How does an antibody grip a surface where greasy side chains lie among charged ones? It must cover the hydrocarbon without leaving charges or backbone groups short of partners. That is the problem posed by this site on an ArsR family transcriptional regulator from Thermoprotei. All structures here are computed, and every effect on binding reflects a prediction model's judgment of the interface, with nothing measured.

Target: MDLKEVIIWLSKHDAKFINARRLAQQFNITTHLAGKILRELRKLGYVSVYRKRRGRFTIYKVERFKTD

Starting antibody Fv: VH: QVQLQESGPGLVKPSETLSLTCTVSGGSISSPGVHWGWIRQPPGKGLEWIGSILYSGNTFYNPSLKSRVTISVDTSKNQFSLKMNSMTAADTAVYYCARLQRIINVEEEKISLVLGPYWGQGTLVTVSS VL: QSALTQPPSVSGAPGQRVAISCTGSSANFGADNAVHWYQQLPRTAPKLLIYGSNRRPSGVPDRFSGSQSGTSASLVITGLQPEDEADYFCQSSDWSKGYVVFGTGTKVTVL

Folding the sequences together gives this model.
């Protein structure tokens, strides 16, 4: 599972929000790895921090894309 | 319509720092799905990407130039800027600012960055004593 | 980061077909990346001509077409016109690093 697969899935799903738990469930990976992937997507501008709550997974907003 | 305009000095002395600003009008620099980029073209030669910045402040630099390039963004002024230190005669070029758009083709599973359609007009920077 | 390879020049008579190749390495031009094409008239900024390997923006004539297979892409101009005399650049990206790379450029001459 790589960053491209996640970006394509977010685009197909028309997801507005995502967190590490949901990503981990979708790709059958650990929440630690899912969190790492989301932080990388944030650096590249594919998601942005929407809400941080103590003791909960960060909620990311999925940035809109121009699609073909 | 989004418009981009470069501003800054057209003459820089060797070893000094180039400072250019790109002003975005007709749209917001805080646009999701875009990068704000700097490109240069030496006279009679090809295009070279220098680097790009997101409105969040995250930067991406051409590895061959990274050691002497800084790109910054000022969202309150709707501007982004280029600083390039240690200029030499080889850095004489037309400098463009441009908007880069992220494109995802879900069917082909391809992801890319495309420049335009919004480019600045370009500004010639000459490095001469 | 290496530039994408293009022939330095191609030429054709009015009405003819010309093709411009664009070849990269897997590091900066692969199955994961689309290729874009720009037309640059003298002393002007480049203009987007083809994006997503084969799509034309509004206002670009249908005599311009693009294709891509692996690390090789092609821009084709059919029905060559005198106003097509220009420099043409391909462009790709390493989207996972946010990098952009241009081709070396091709001068099209209309005979």
């Amino acid at each position: 599972m790589d960053l491209k697969e996640v970006i394509i899935w977010l685009s197909k799903h028309d997801a507005k929000f995502i967190n590490a738990r949901r990503l981990a469930q979708q790709f059958n990976i650990t929440t630690h790895l899912a969190g790492k992937i989301l932080r990388e997507l944030r650096k590249l501008g594919y998601v942005s921090v929407y809400r941080k709550r103590r003791g909960r997974f960060t909620i990311y907003k999925v940035e809109r894309f121009k699609t073909d | 319509q989004v418009q981009l305009q470069e501003s800054g000095p057209g003459l820089v002395k060797p070893s000094e720092t180039l400072s250019l600003t790109c002003t975005v009008s007709g749209g917001s620099i805080s646009s999701p799905g875009v990068h704000w980029g700097w490109i240069r073209q030496p006279p009679g030669k090809g295009l070279e990407w220098i680097g790009s910045i997101l409105y969040s402040g995250n930067t991406f630099y051409n590895p061959s130039l990274k050691s002497r390039v800084t790109i910054s963004v000022d969202t309150s002024k709707n501007q982004f800027s280029l600083k390039m230190n240690s200029m030499t005669a080889a850095d004489t070029a037309v400098y463009y600012c441009a908007r880069l758009q992220r494109i995802i083709n879900v069917e082909e599973e391809k992801i890319s960055l495309v420049l335009g359609p919004y480019w600045g007009q370009g500004t010639l920077v000459t490095v001469s004593s | 980061q290496s530039a994408l390879t293009q022939p330095p020049s191609v030429s054709g008579a009015p009405g003819q077909r010309v093709a411009i190749s664009c070849t990269g390495s897997s590091a900066n031009f692969g199955a994961d990346n689309a290729v874009h094409w720009y037309q640059q008239l003298p002393r002007t900024a480049p203009k987007l001509l083809i994006y997503g390997s084969n799509r034309r923006p509004s206002g670009v004539p249908d005599r311009f077409s693009g294709s891509q297979s692996g690390t090789s892409a092609s821009l084709v101009i059919t029905g060559l016109q005198p106003e097509d005399e220009a420099d043409y650049f391909c462009q790709s990206s390493d989207w996972s690093k946010g990098y952009v790379v241009f081709g070396t450029g091709t001068k099209v001459t209309v005979l």

Numbering is sequential along each chain. Binder residues are marked VH or VL; unmarked residues are the target's. Each trial modifies the template, the best design so far.

## Trial 1: Two tyrosines

VH Val106 rests against Lys12, and VL Lys97 grazes Leu44. What do VH V106Y and VL K97Y do?

Predicted affinity falls sharply. VH Tyr106 reaches Ser11 and Thr67 as well as Lys12, while VH Arg102 stops packing on Gly45 and VH Ile111 leaves Lys4. The ring may disturb its loop, although either replacement could be responsible.

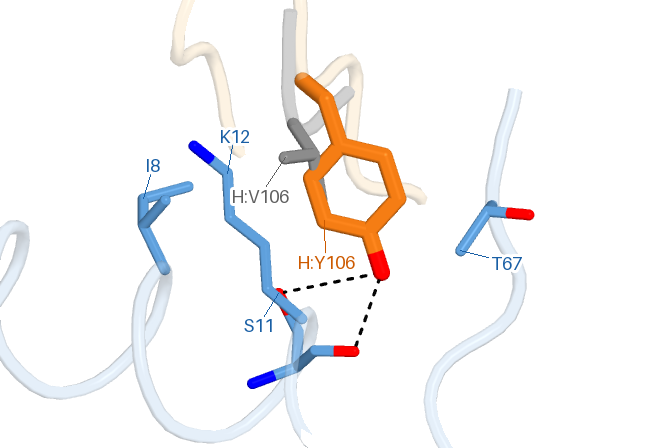
VH V106Y near Ile8, Ser11, Lys12 and Thr67, with the old side chain gray, the new orange and the target blue. Only one of the repeated predictions is pictured each time, with dashes for its possible hydrogen bonds; the description keeps to bonds found in a majority of the models.

## Trial 2: Along CDR-H3

In this loop, VH Ile104 packs on Ile7 and Phe65, VH Asn105 on Asp68, VH Val106 on Lys12 and VH Glu109 on Ile8. What follows from VH I104T, N105K, V106M and E109F?

The design ranks about level, and the template stays. VH Thr104 gives up the hydrophobic packing but hydrogen-bonds to Lys66's backbone. VH Met106 meets Phe65, and VH Phe109 covers Lys4, Ile7 and Ile8, perhaps compensating.

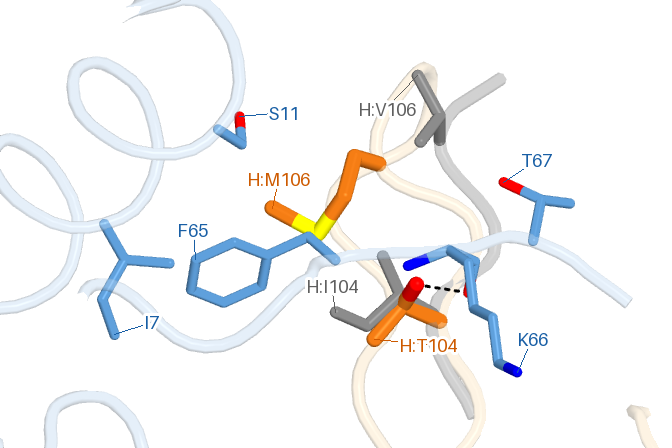
VH I104T and V106M near Ile7, Ser11, Phe65 and Lys66, the old binder laid onto the new pose.

## Trial 3: Hydroxyl and methylene

VH Tyr55 brushes Glu63, and VL Asp32 forms a salt bridge with Lys4. Do VH Y55F and VL D32E matter?

The variant is inferior by the score. VL Glu32 keeps the charge but loses the bridge, suggesting that reach matters. VH Phe55 also lacks steady contact.

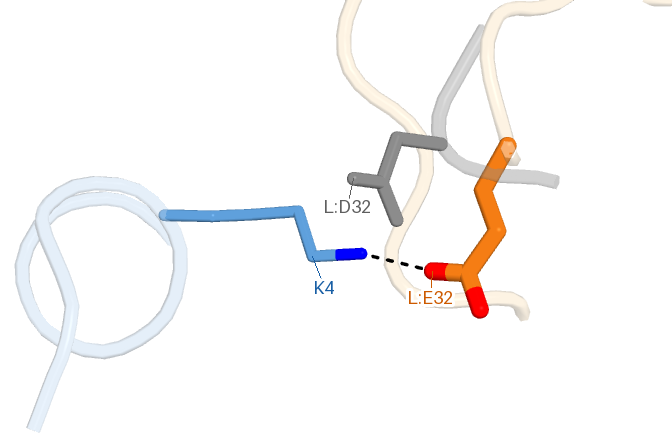
VL D32E beside Lys4.

## Trial 4: Around Leu44

VH Phe60 packs on Leu44, which VL Gly98 skims. What if VH F60V and VL G98A accompany VH Y55F and VL D32E?

This design also ranks lower than the template. VH Phe55 now packs on Glu63, but the Lys4 bridge is again missing, and neither VH Val60 nor VL Ala98 holds Leu44. Valine is probably too short.

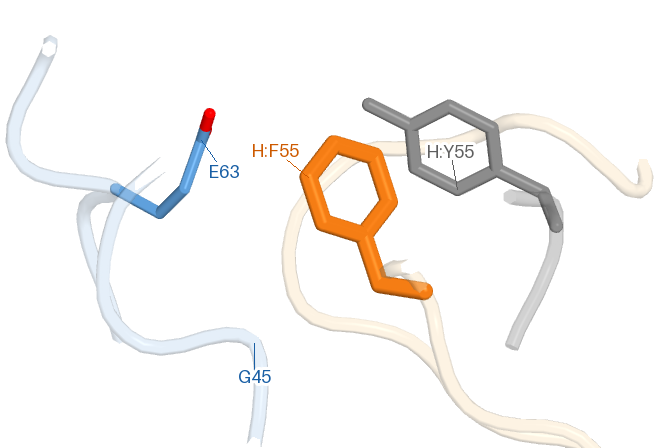
VH Y55F near Gly45 and Glu63, the old binder laid onto the new pose.

## Trial 5: Phenylalanine and threonine

Besides packing, VH Ile104 makes backbone hydrogen bonds with Lys66 and Asp68; VH Glu109 lies against Ile8. How do VH I104F and E109T fare?

Predicted affinity is lower. VH Phe104 keeps those bonds but trades Ile7 for Ile8 and Ser11. VH Thr109 gains a backbone bond to Lys4, which VH Ile111 releases. The ring may fit this hydrophobic patch less well.

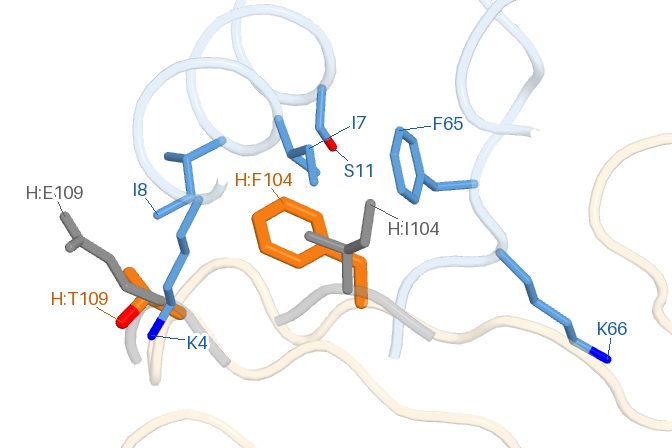
VH I104F and E109T near Lys4, Ile7, Ile8 and Phe65.

## Trial 6: Alanine and proline

What happens when VH I104A trims the side chain touching Ile7 and Phe65, and VH V106P stiffens the loop at Lys12?

By the model, binding is less likely. VH Pro106 retains Lys12, but VH Ala104 keeps only Phe65, losing Ile7 and both backbone bonds. Alanine may be too small to anchor the loop.

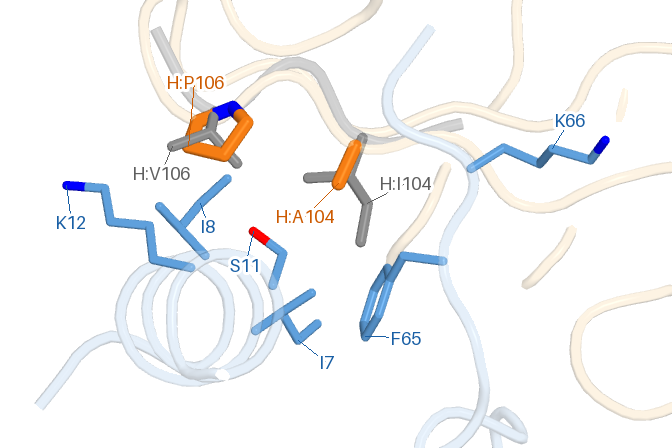
VH I104A and V106P near Ile7, Lys12, Phe65 and Lys66.

## Trial 7: Basic side chains

VH Gln101 touches Lys66, VH Ile104 covers Ile7 and Phe65, VL Arg55 pairs with Asp68, and VL Ser96 grazes Leu44. Where do VH Q101K and I104R lead, with VL R55K and S96F?

Predicted affinity falls, and the pose shifts. VL Phe96 finds Leu3, Lys4 and Ile7, but VH Arg104 leaves Ile7 and VL Lys55 forms no salt bridge. Added positive charge plausibly sits poorly near Lys12 and Lys66.

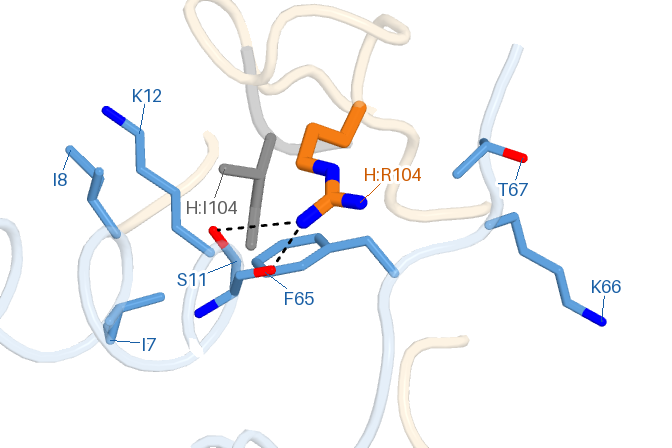
VH I104R near Ile7, Ser11, Phe65 and Lys66.

## Trial 8: Near Glu63

VH Leu54 skims Lys43 through Gly45, VH Tyr55 brushes Glu63, VH Val106 meets Lys12, and VL Ser96 grazes Leu44. What of VH L54Y, Y55R and V106A with VL S96K?

The result ranks far lower. Yet VH Tyr54 hydrogen-bonds to Gly45 and Glu63, and VH Arg55 forms a salt bridge with Glu63, while VH Pro32 loses it. These contacts do not explain so large a drop.

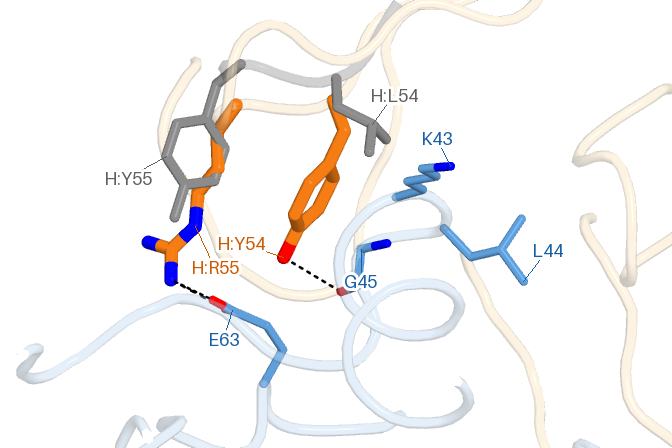
VH L54Y and Y55R near Lys43, Leu44, Gly45 and Glu63.

## Trial 9: Both sides of the site

VH Phe60 covers Leu44 and VH Val106 meets Lys12; VH Ile103 and VL Tyr51 lightly touch Asp68. How does the model judge VH F60I, I103D and V106Y with VL Y51K?

It finds binding much less likely. VL Lys51 bonds to Asp68's backbone, but VH Ile60 and VH Asp103 have no steady contact, and VH Tyr106 only brushes Ile8. Lost packing on Leu44 and Lys12 probably contributes.

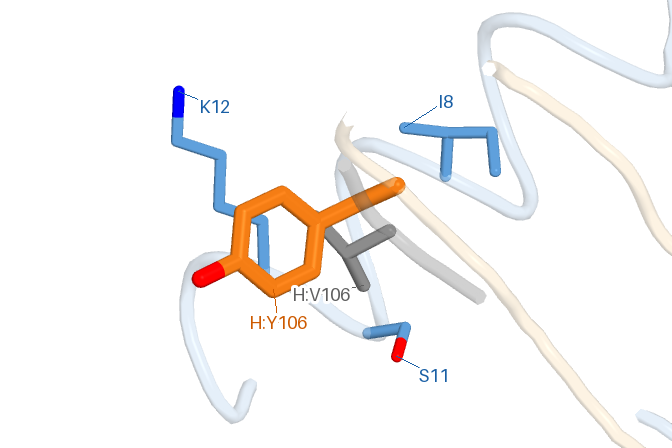
VH V106Y near Ile8, Ser11 and Lys12.

## Trial 10: Two light contacts

VH Leu54 and VL Gly98 both skim Leu44. What changes with VH L54V and VL G98E?

Predicted affinity is lower. VL Glu98 packs on Leu44, VH Val54 only grazes Lys43, and VH Arg102 swaps its Gly45 bond for one to Tyr46. A carboxylate against leucine may be costly.

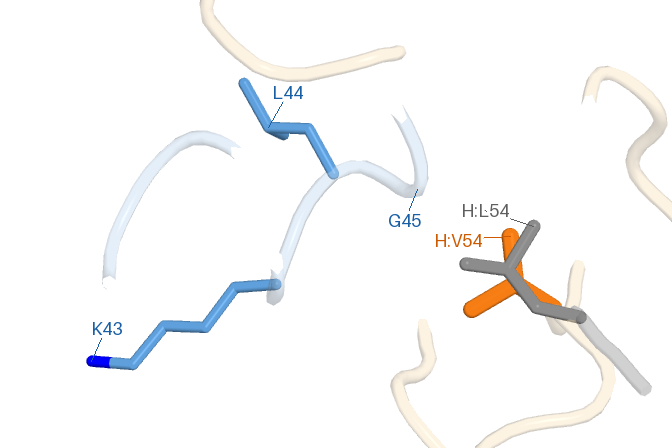
VH L54V near Lys43, Leu44 and Gly45.

## Trial 11: Moving a tryptophan

VL Trp95 covers Leu3, Lys4 and Ile7. VH Pro32 touches Glu63, VH Ile103 skims Lys66 and Asp68, and VH Val106 meets Lys12. What comes of VL W95V with VH P32H, I103D and V106W?

The design is inferior by the score. VH His32 bonds to Glu63 and VH Trp106 keeps Lys12, but VH Asp103 loses contact and VL Val95 abandons all three of tryptophan's partners. That helix face seems to need a ring.

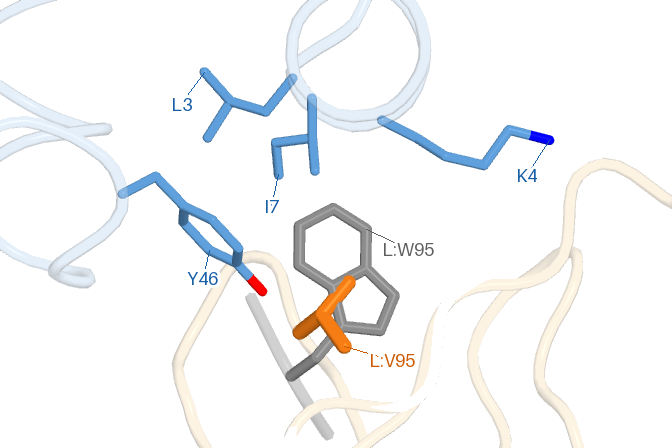
VL W95V near Leu3, Lys4, Ile7 and Tyr46.

## Trial 12: Histidine and tyrosine

VH Arg102 bonds to Gly45's backbone and packs on Tyr46; VL Trp95 lies over Leu3, Lys4 and Ile7. What do VH R102H and VL W95Y bring?

Predicted affinity rises, and this becomes the template. VL Tyr95 keeps the packing and adds hydrogen bonds to Asp2 and Tyr46. VH His102 adds packing on Phe65 and bonds to Leu44, Tyr46 and Lys66, while VH His35 gains Leu44's backbone. Compact polar rings apparently serve both needs, though the credit cannot be divided.

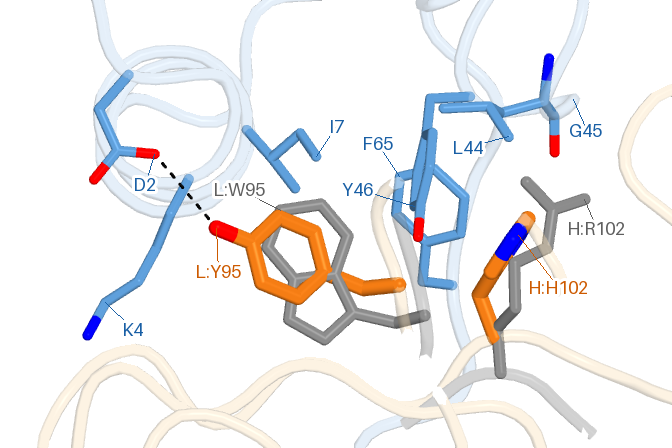
VH R102H and VL W95Y near Asp2, Ile7, Leu44, Tyr46 and Phe65.

## Trial 13: Aliphatic and aromatic positions

Now VH Ile104 touches Ile7, Ser11 and Phe65, VH Val106 meets Ser11 and Lys12, VL Tyr51 grazes Asp68, and VL Tyr95 spans Asp2 to Ile7. What about VH I104Y and V106L with VL Y51K and Y95D?

The variant ranks far lower, and the model cannot place it reliably. New contacts are therefore unknown, but aspartate would plausibly repel Asp2 and leave Leu3 and Ile7 uncovered.

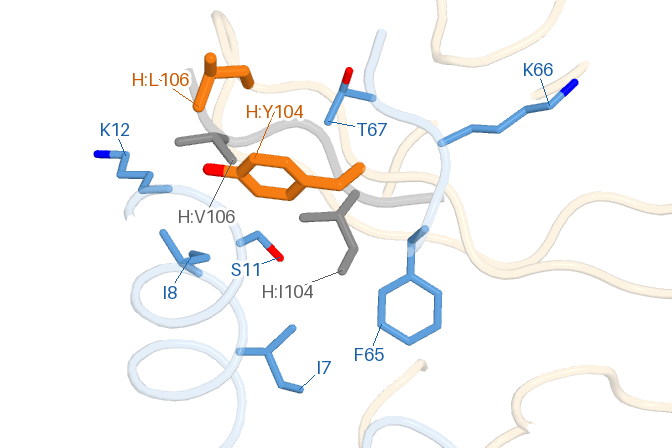
VH I104Y and V106L near Ile7, Ser11, Lys12 and Phe65.

## Trial 14: The heavy chain center

VH Leu54 skims Arg42 through Gly45, VH His102 and VH Ile104 share Phe65, and VH Ile111 packs on Lys4, Ile7, Ile8 and Tyr46. How do VH L54Y, H102Y, I104L and I111E compare?

Predicted affinity is far lower, again without a trustworthy pose. Burying glutamate among isoleucines is one likely cause; crowding by the tyrosines is another.

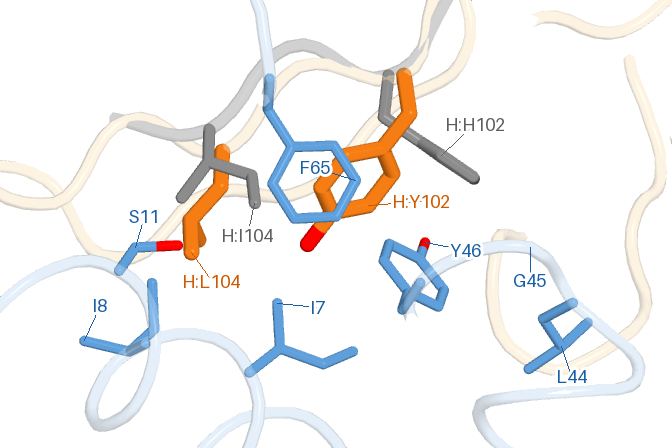
VH H102Y and I104L near Ile7, Tyr46 and Phe65, the variant laid onto the earlier design's pose.

## Trial 15: Around Phe65

VH Ser31 has no steady contact, VH Ile104 touches Ile7, Ser11 and Phe65, VH Asn105 brushes Ile8, and VL Tyr51 grazes Asp68. What results from VH S31R, I104V and N105D with VL Y51S?

The design is superior by the score and becomes the template. VH Val104 settles on Ile7, Ile8 and Ser11, while VH Arg31, Val34 and Gln101 gather around Phe65. VH Asp105 and VL Ser51 make only glancing contact. Valine may leave room for this repacking, but no replacement is tested alone.

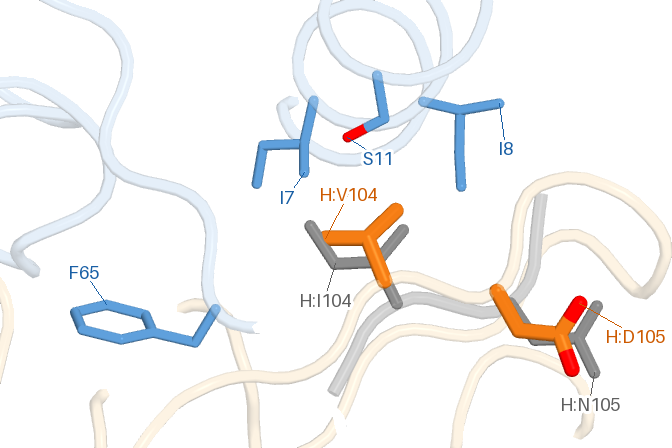
VH I104V and N105D near Ile7, Ile8, Ser11 and Phe65.

## What the target wants

The best design carries the replacements of trials 12 and 15. It ranks far higher than the start, with a confidently predicted interface.

Final design: VH: QVQLQESGPGLVKPSETLSLTCTVSGGSISRPGVHWGWIRQPPGKGLEWIGSILYSGNTFYNPSLKSRVTISVDTSKNQFSLKMNSMTAADTAVYYCARLQHIVDVEEEKISLVLGPYWGQGTLVTVSS VL: QSALTQPPSVSGAPGQRVAISCTGSSANFGADNAVHWYQQLPRTAPKLLISGSNRRPSGVPDRFSGSQSGTSASLVITGLQPEDEADYFCQSSDYSKGYVVFGTGTKVTVL

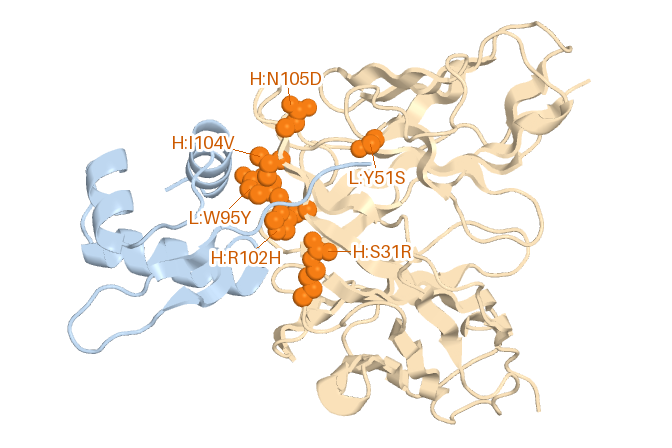
The final complex, target pale blue and binder pale orange, with changed side chains as orange spheres.

On the helix bearing Leu3, Ile7 and Ile8, the predictions favor hydrophobic cover: tyrosine at VL 95, which also bonds to Asp2, isoleucine at VH 111, and valine at VH 106 beside Lys12. VH 104 appears to prefer a beta-branched side chain, since only isoleucine, threonine and valine occur there in designs that hold level or improve.

Around Leu44, Tyr46 and Phe65, they favor phenylalanine at VH 60, histidine at VH 102, packing from VH Arg31, Val34 and Gln101, and backbone hydrogen bonds from VH His35 and Asn58. Lys4 pairs better with aspartate than glutamate at VL 32.

The predictions discourage large rings at VH 104 and 106, losing the rings at VH 60 and VL 95, and placing acids against hydrophobic patches. Because every trial combines replacements, these preferences remain inferences, and extra contacts alone do not ensure higher predicted affinity.